Our target is a LytR/AlgR family response regulator from Bacteroidales, or possibly just one domain of that protein. The site we care about lies toward its C-terminus, where a short strand and its flanking loops sit beside a helix and the tail of the chain.

Here is the target: MKWFELLQQPQEEIESIFVKSDYKLIQVELKNILYIEGLKDYIKIYEENSPKPILSLMSMKSIEELLPASRFIRVHRSYIVQKDKIRIIDRGRIVFGKNYIPVSDSYKQIFQDFLNKRS

And here is our starting binder, a nanobody of 124 residues: QVQLQESGGGLVQAGGSLRLSCAASGRTGILKAMGWFRQAPGKEREFVAAITRNGLMGYDADSVKGRFAISRDNAKNTVYLQMNSLKPEDTAVYYCAAAEEVGLYFTEGEVDYWGQGTQVTVSS

Backbone model:
Amino acid sequence: MKWFELLQQPQEEIESIFVKSDYKLIQVELKNILYIEGLKDYIKIYEENSPKPILSLMSMKSIEELLPASRFIRVHRSYIVQKDKIRIIDRGRIVFGKNYIPVSDSYKQIFQDFLNKRS
Amino acid sequence: QVQLQESGGGLVQAGGSLRLSCAASGRTGILKAMGWFRQAPGKEREFVAAITRNGLMGYDADSVKGRFAISRDNAKNTVYLQMNSLKPEDTAVYYCAAAEEVGLYFTEGEVDYWGQGTQVTVSS
Repeated sequence: MKWFELLQQPQEEIESIFVKSDYKLIQVELKNILYIEGLKDYIKIYEENSPKPILSLMSMKSIEELLPASRFIRVHRSYIVQKDKIRIIDRGRIVFGKNYIPVSDSYKQIFQDFLNKRS
Repeated sequence: QVQLQESGGGLVQAGGSLRLSCAASGRTGILKAMGWFRQAPGKEREFVAAITRNGLMGYDADSVKGRFAISRDNAKNTVYLQMNSLKPEDTAVYYCAAAEEVGLYFTEGEVDYWGQGTQVTVSS
């Protein structure tokens, strides 16, 4: 598996993914994603300038594998955030408007390393 | 190696505004974050706000978010704290702080360089 990743050539970044929602395939543009929240059997995809999240029957592991690791970072067993959308941190939480996304203990070092790379 | 010079403190009536400035000089290229702490009489020094070189901001939301805004001028290696709707509880010595590494919680222990402090007094 990891050797296949090493052979991947530079290519144009994917711009969208398809997810199944309400028995339809929905095209989701990556640039519009703020964060993804995991529920019991579903995920919610929260988009910029959209009042409602997209609900899809899939796991956090599955959506994490679809999303490019260069642009998305998992911060909690129930949360993935888009790196370039992070603007505010408040006492260890990522702030998206009125919503606060926790960074759990097992993800704290990875997230702190990410913060220091962006300096 | 890095020197921090604060300005903009003073006396202001409740409801008023002040803008603090902090200019960094010396080996500023090693700094990844700059910000502000404050210490009120009889209290521990506490985090107010910080900003990283690429513009990520941190605030203590319980006391200051919504009233204070941090910003930076990369060309001048200067950060600003705009303080609006000031309350007597904001009375403190405000210290500029700078760090070579970004922390998740912006604690005093993560600060590598301190300014001398500037007094802000908010009268009722």

Numbering runs sequentially along each chain, with no antibody scheme. On the target, the strand runs from Ile88 to Asp90 and the helical part of the site from Lys108 to Asn116. The nanobody meets them mainly with its CDR2 and CDR3 loops. Every complex we discuss is a model, and every binding outcome is a prediction drawn from it, with nothing measured. In each trial we alter the best design so far and compare the variant with it.

## Trial 1: position 56

We begin in the binder's CDR2 with Leu56 to Ile. The leucine rests against the target's Ile86, Arg87 and Ile89.

Predicted binding is improved, and we keep the substitution. Isoleucine trades Arg87 for Leu115 on the target helix, while binder Leu104 picks up target Val103. The new shape probably fits the hydrophobic surface between strand and helix better.

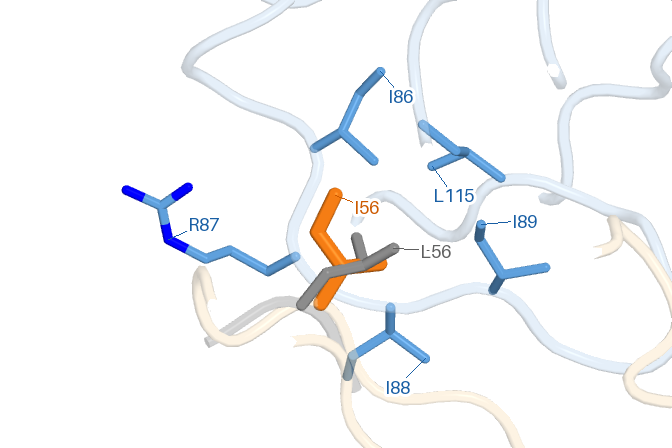
Leu56 to Ile, with the old side chain in gray, the new one in orange, and target residues including Ile86, Ile89 and Leu115 in blue. Only one of the repeated predictions is pictured each time, with dashes for its possible hydrogen bonds; the text counts only contacts that most of the models share.

## Trial 2: positions 32, 56 and 104

Next come Lys32 to Tyr, Ile56 to Gln and Leu104 to Ser. Lys32, in CDR1, hydrogen-bonds to the backbone of target Asn116, and Ile56 has the contacts we just saw. Leu104, in CDR3, nestles among the target's Ile89, Gly92, Val103, Lys108, Phe111 and Gln112.

The predicted effect is strongly negative, and the model cannot place the binder reliably. Making two hydrophobic contact residues polar is a plausible cause, though we cannot divide the blame among the substitutions.

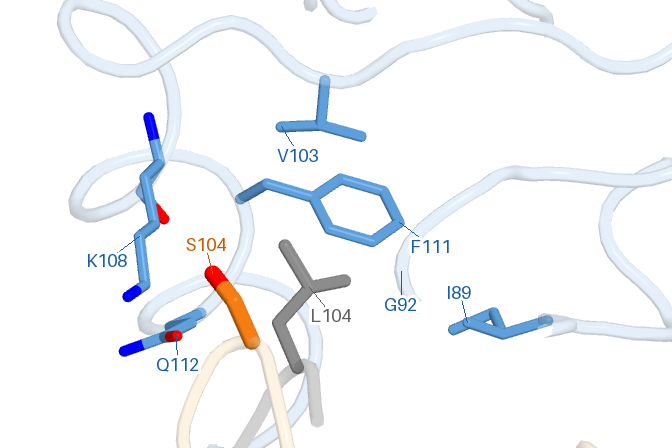
Leu104 to Ser, overlaid on the earlier design's pose, near target Ile89, Val103 and Phe111.

## Trial 3: position 104

Now take Leu104 to Asp alone, replacing the side chain that sits in the pocket by target Val103 and Phe111.

Predicted binding is sharply reduced, with no dependable pose. Target Lys108 might seem a partner for an acid, but the pocket is largely nonpolar, and burying a charge there is probably costly.

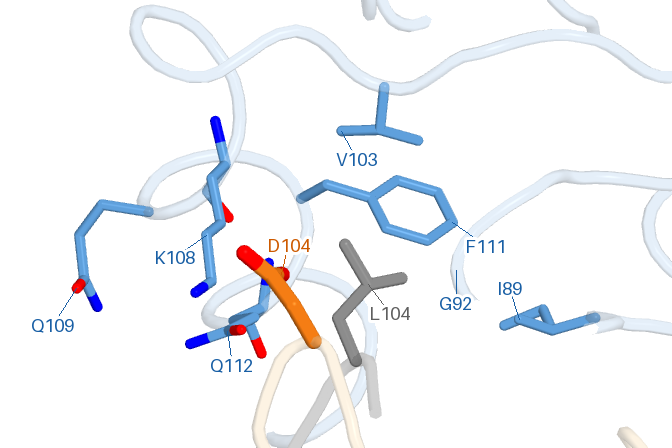
Leu104 to Asp, overlaid on the earlier design's pose, near target Val103, Lys108 and Phe111.

## Trial 4: position 104

With Leu104 to Gly, we remove that same pocket-filling side chain altogether.

Again the predicted effect is strongly negative, and no convincing complex emerges. Since glycine brings no charge, the simplest reading of both single substitutions is that the pocket needs leucine's hydrophobic bulk.

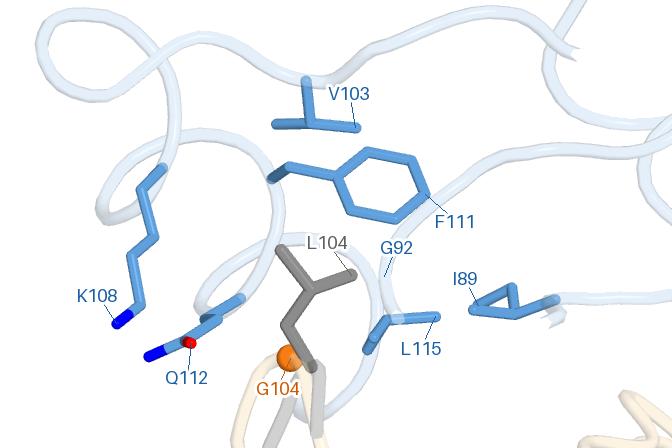
Leu104 to Gly, overlaid on the earlier design's pose, near target Ile89, Val103 and Phe111.

## Trial 5: positions 59, 101 and 105

Here we combine Tyr59 to Arg, Glu101 to Asp and Tyr105 to Arg. Tyr59, in CDR2, pairs its backbone with that of target Ile89. In CDR3, Glu101 only grazes target Asn116, and Tyr105 lies against target Arg91 and Gly92.

Predicted binding is greatly reduced, and the binder's position becomes uncertain. The new arginines may be repelled by the target's Arg91 and Lys108, but no substitution is tested alone.

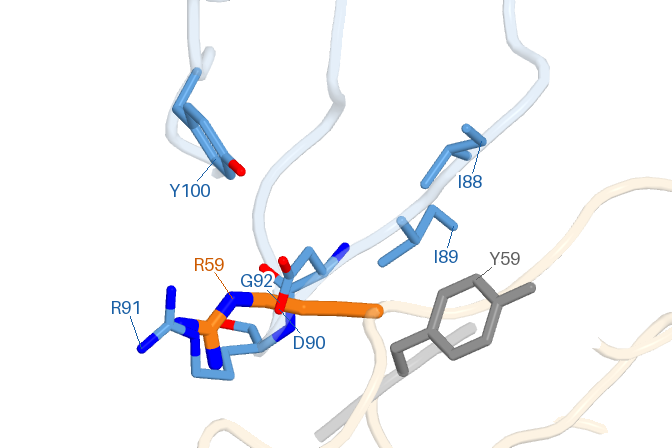
Tyr59 to Arg, overlaid on the earlier design's pose, near target Ile88, Ile89, Asp90 and Arg91.

## Trial 6: position 57

Consider Met57 to Phe, in CDR2. The methionine lies on target Ile88, and its backbone hydrogen-bonds to the backbones of Arg87 and Ile89, as in a beta sheet.

The predicted effect is negative. Phenylalanine keeps those contacts, but binder Tyr59 loses its backbone bond to target Ile89, and binder Ile56 leaves target Ile86. The rigid ring may be nudging its neighbors off the strand.

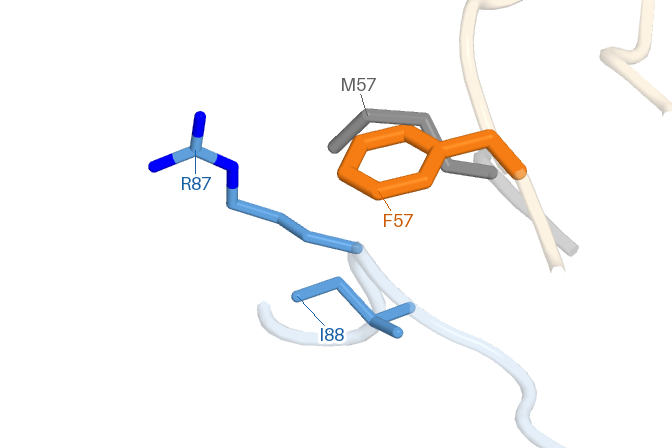
Met57 to Phe, beside target Arg87 and Ile88.

## Trial 7: position 105

Back in CDR3, we try Tyr105 to Asp, replacing the ring that covers target Arg91 and Gly92.

Predicted binding is essentially unchanged, so the tyrosine stays. Aspartate gives up the packing and forms a salt bridge with target Lys108. One interaction seems to pay for the other.

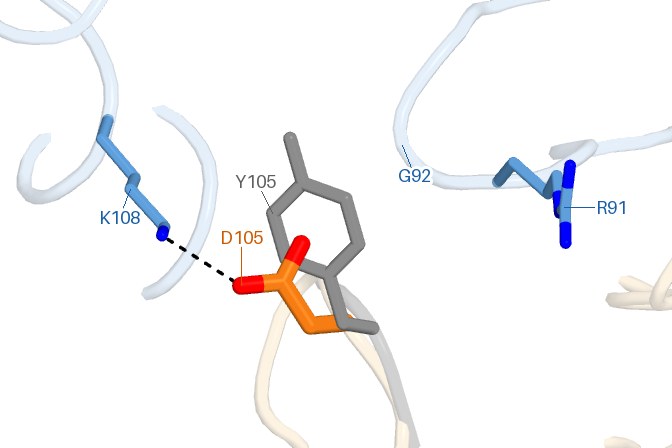
Tyr105 to Asp, with target Arg91, Gly92 and Lys108.

## Trial 8: positions 59, 104 and 105

This trial brings Tyr59 to Asn, Leu104 to Ile and Tyr105 to Val. The old residues respectively pair with the target strand, fill the pocket by Phe111, and cover Arg91 and Gly92.

We get a large reduction in predicted binding and no trustworthy pose. Isoleucine branches closer to the backbone than leucine and may fit the pocket poorly, but either of the other substitutions could be responsible.

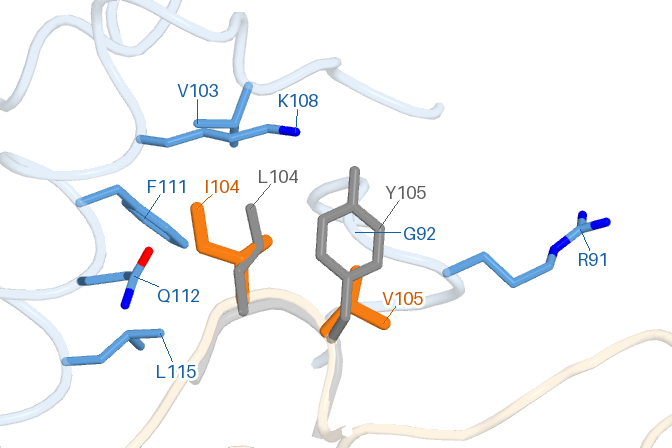
Leu104 to Ile and Tyr105 to Val, near target Arg91, Gly92, Val103 and Phe111.

## Trial 9: position 106

One step along CDR3 is Phe106 to Ile. The phenylalanine leans on target Ile89.

Predicted binding is reduced. Isoleucine makes no lasting contact with the target, probably for lack of reach. Contacts near the target's tail also shift: binder Lys32 loses its bond to Asn116, while binder Asn54 gains one to the Arg118 backbone.

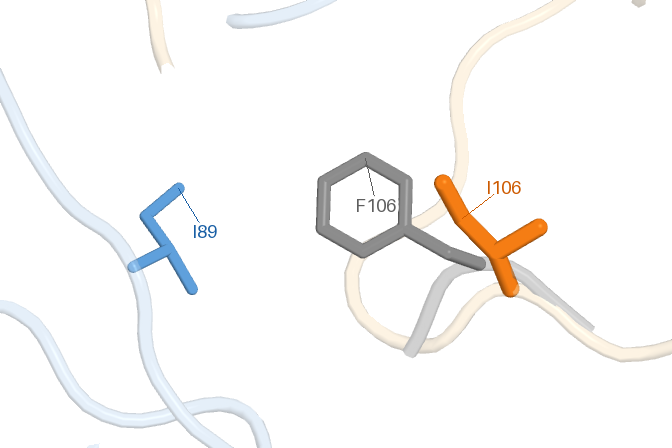
Phe106 to Ile, beside target Ile89.

## Trial 10: positions 55, 56 and 105

Now we make Gly55 to His, Ile56 to Pro and Tyr105 to His. Gly55, in CDR2, just brushes target Arg87. Ile56 sits on the target's Ile86, Ile89 and Leu115, and Tyr105 on its Arg91 and Gly92.

The predicted effect is heavily negative, with no reliable arrangement of the chains. Losing a glycine and adding a proline could distort CDR2 just where it pairs with the strand, though the histidine at 105 may contribute too.

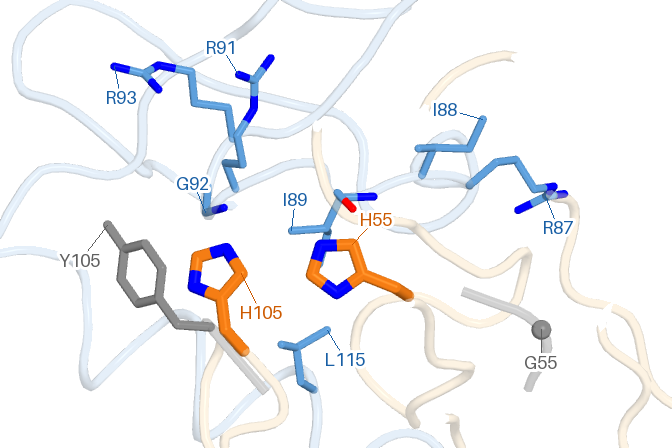
Tyr105 to His and Gly55 to His, overlaid on the earlier design's pose, near target Arg87, Arg91 and Gly92.

## Trial 11: positions 54, 59 and 105

Our next set is Asn54 to Arg, Tyr59 to Leu and Tyr105 to Phe. Asn54, in CDR2, hardly reaches target Arg118. Tyr59 bonds through its backbone to target Ile89, and Tyr105 covers target Arg91 and Gly92.

Predicted binding is improved, and all three go forward. Arg54 lies against target Phe114, Leu59 keeps the backbone bond and adds packing on target Ile88, and Phe105 holds the tyrosine's contacts. Extra nonpolar contact is a likely explanation, but no single substitution can claim the credit.

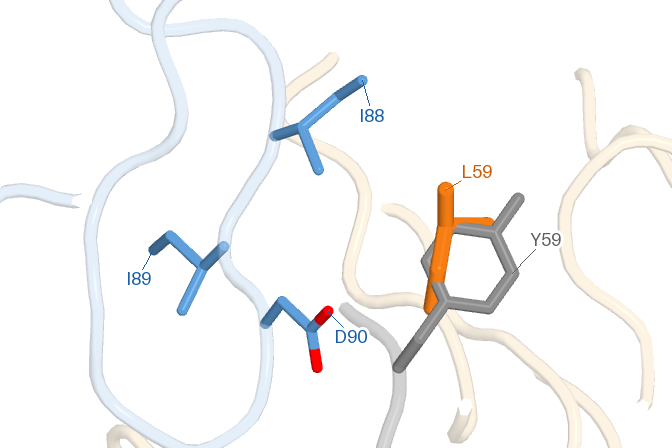
Tyr59 to Leu, beside target Ile88, Ile89 and Asp90.

## Trial 12: position 102

Val102 to Thr swaps a methyl for a hydroxyl in CDR3. The valine touches target Leu115, and its backbone bonds to target Asn116.

Predicted binding is greatly reduced. Yet threonine keeps both contacts and adds a hydrogen bond to Asn116. Elsewhere, binder Arg54 and Ile56 lose target Phe114, and binder Leu104 loses target Val103. It appears that the new polar contact comes at the expense of more valuable hydrophobic packing.

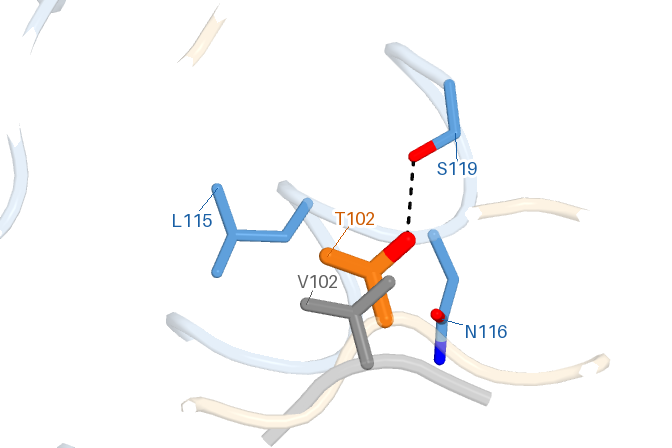
Val102 to Thr, with target Leu115, Asn116 and Ser119.

## Trial 13: position 105

With Phe105 to Gly, we take away the ring lying on target Arg91 and Gly92.

Here the predicted effect is negative. Glycine has no stable contact with the target. Unlike the aspartate we tried earlier, it offers no salt bridge in return, which probably explains the difference.

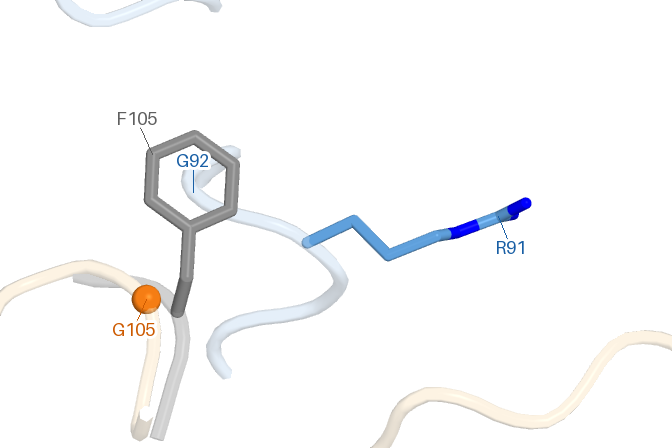
Phe105 to Gly, beside target Arg91 and Gly92.

## Trial 14: positions 59, 100 and 104

We now combine Leu59 to Ile, Glu100 to Met and Leu104 to Arg. Leu59 contacts target Ile88 and Ile89, while Glu100, in CDR3, only skims target Asn116. Leu104 fills its pocket and makes a backbone bond to target Gly92.

Predicted binding is severely reduced, and the model settles on no credible complex. An arginine in a nonpolar pocket next to target Lys108 is the natural suspect, although this trial does not isolate it.

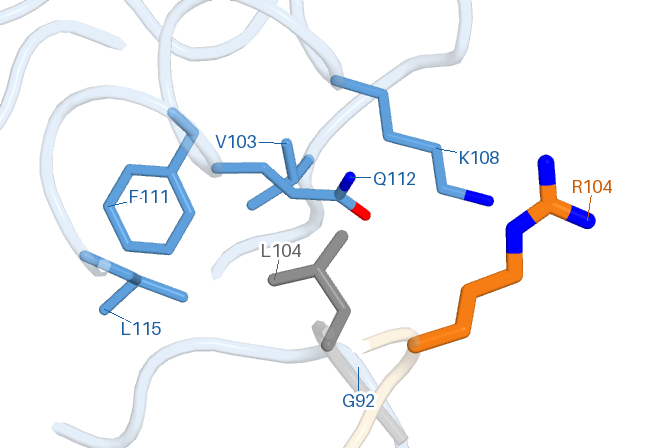
Leu104 to Arg, overlaid on the earlier design's pose, near target Val103, Lys108 and Phe111.

## Trial 15: position 58

Gly58 to Arg adds a side chain in the CDR2 stretch that pairs with the target strand. The glycine makes only glancing contact with target Ile89.

The predicted effect is negative. Arginine does pack against Ile89, but binder Ile56 loses target Ile86 and Phe114, and binder Arg54 moves from Phe114 toward the like-charged target Arg118. The long, charged side chain seems to unsettle the loop.

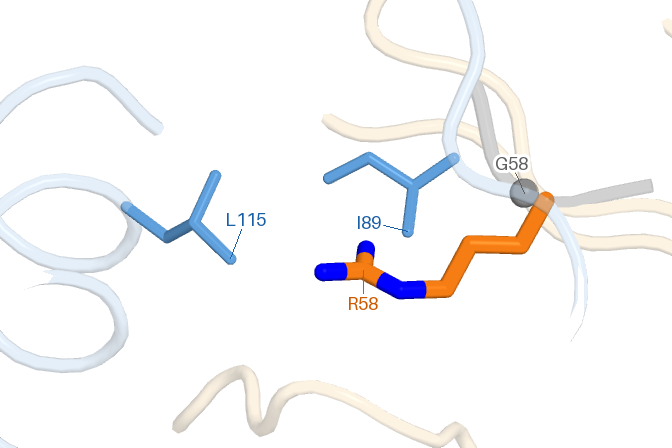
Gly58 to Arg, with target Ile89 and Leu115.

## Trial 16: position 58

At the same glycine, on the fringe of target Ile89, we try Gly58 to Ile.

Predicted binding is greatly improved, and we keep the substitution. Isoleucine itself still scarcely contacts Ile89, and binder Phe106 loses its contact there. The gains lie further along: the backbone of binder Leu59 now bonds to that of target Arg91, and the backbone of framework Ala61 bonds to target Asp90. Beta-branched residues favor an extended backbone, so isoleucine may steady this stretch and lengthen the pairing in a way that neither glycine nor arginine does.

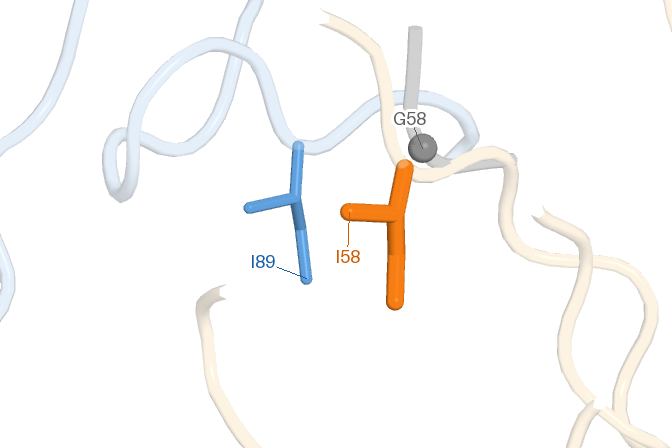
Gly58 to Ile, beside target Ile89.

## Trial 17: position 105

Phe105 to Ser puts a small polar group in place of the ring on target Arg91 and Gly92.

Predicted binding is reduced. Serine finds no steady partner, and neighboring Leu104 loses its contact with target Ile89. As with glycine, the packing is apparently lost without compensation.

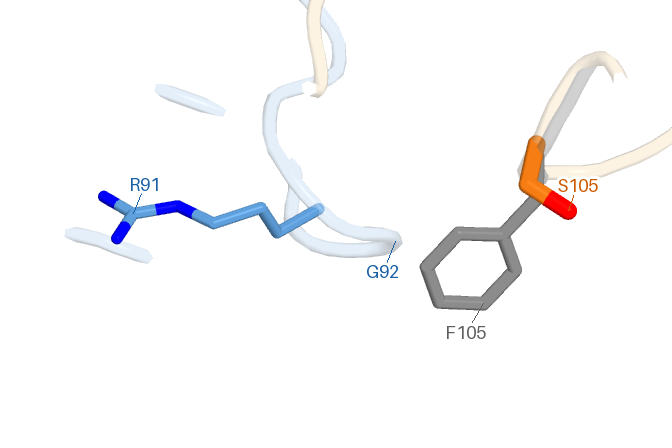
Phe105 to Ser, beside target Arg91 and Gly92.

## What the predictions favor

The best design overall comes from trial 16, and it carries Asn54 to Arg, Leu56 to Ile, Gly58 to Ile, Tyr59 to Leu and Tyr105 to Phe. Its predicted binding is greatly improved over the start, and its interface is modeled with confidence.

Here is its sequence: QVQLQESGGGLVQAGGSLRLSCAASGRTGILKAMGWFRQAPGKEREFVAAITRRGIMILDADSVKGRFAISRDNAKNTVYLQMNSLKPEDTAVYYCAAAEEVGLFFTEGEVDYWGQGTQVTVSS

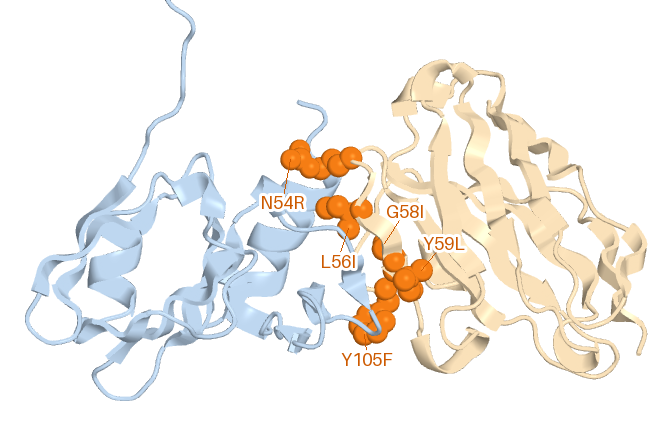
The whole final complex, with the target in pale blue, the binder in pale orange, and the side chains that differ from the start as orange spheres.

So what does this target want? First, the predictions favor backbone pairing along its Arg87 to Arg91, made by binder positions 57 and 59. Methionine does better than phenylalanine at 57, and isoleucine does much better than glycine or arginine at 58. Just beyond, framework Asp62 forms a salt bridge with target Arg91.

Second, they favor well-fitted hydrophobic side chains between the target's strand and helix: Ile56 against Ile86, Ile89 and Phe114, Val102 against Leu115, and Leu104 in the pocket by Val103 and Phe111. Arg54 and Leu59 add packing, though we have seen them help only as part of a group. Position 105 suits an aromatic ring on target Arg91 and Gly92, with aspartate matching tyrosine in the one design where it is tried. At 106, phenylalanine does better than isoleucine, although its target contact is absent from the final model.

The predictions advise against emptying the pocket at 104 or putting a charge in it, against a hydroxyl at 102, and against glycine or serine at 105. Above all, they disfavor gaining one local contact at the cost of the strand pairing or the hydrophobic packing around it.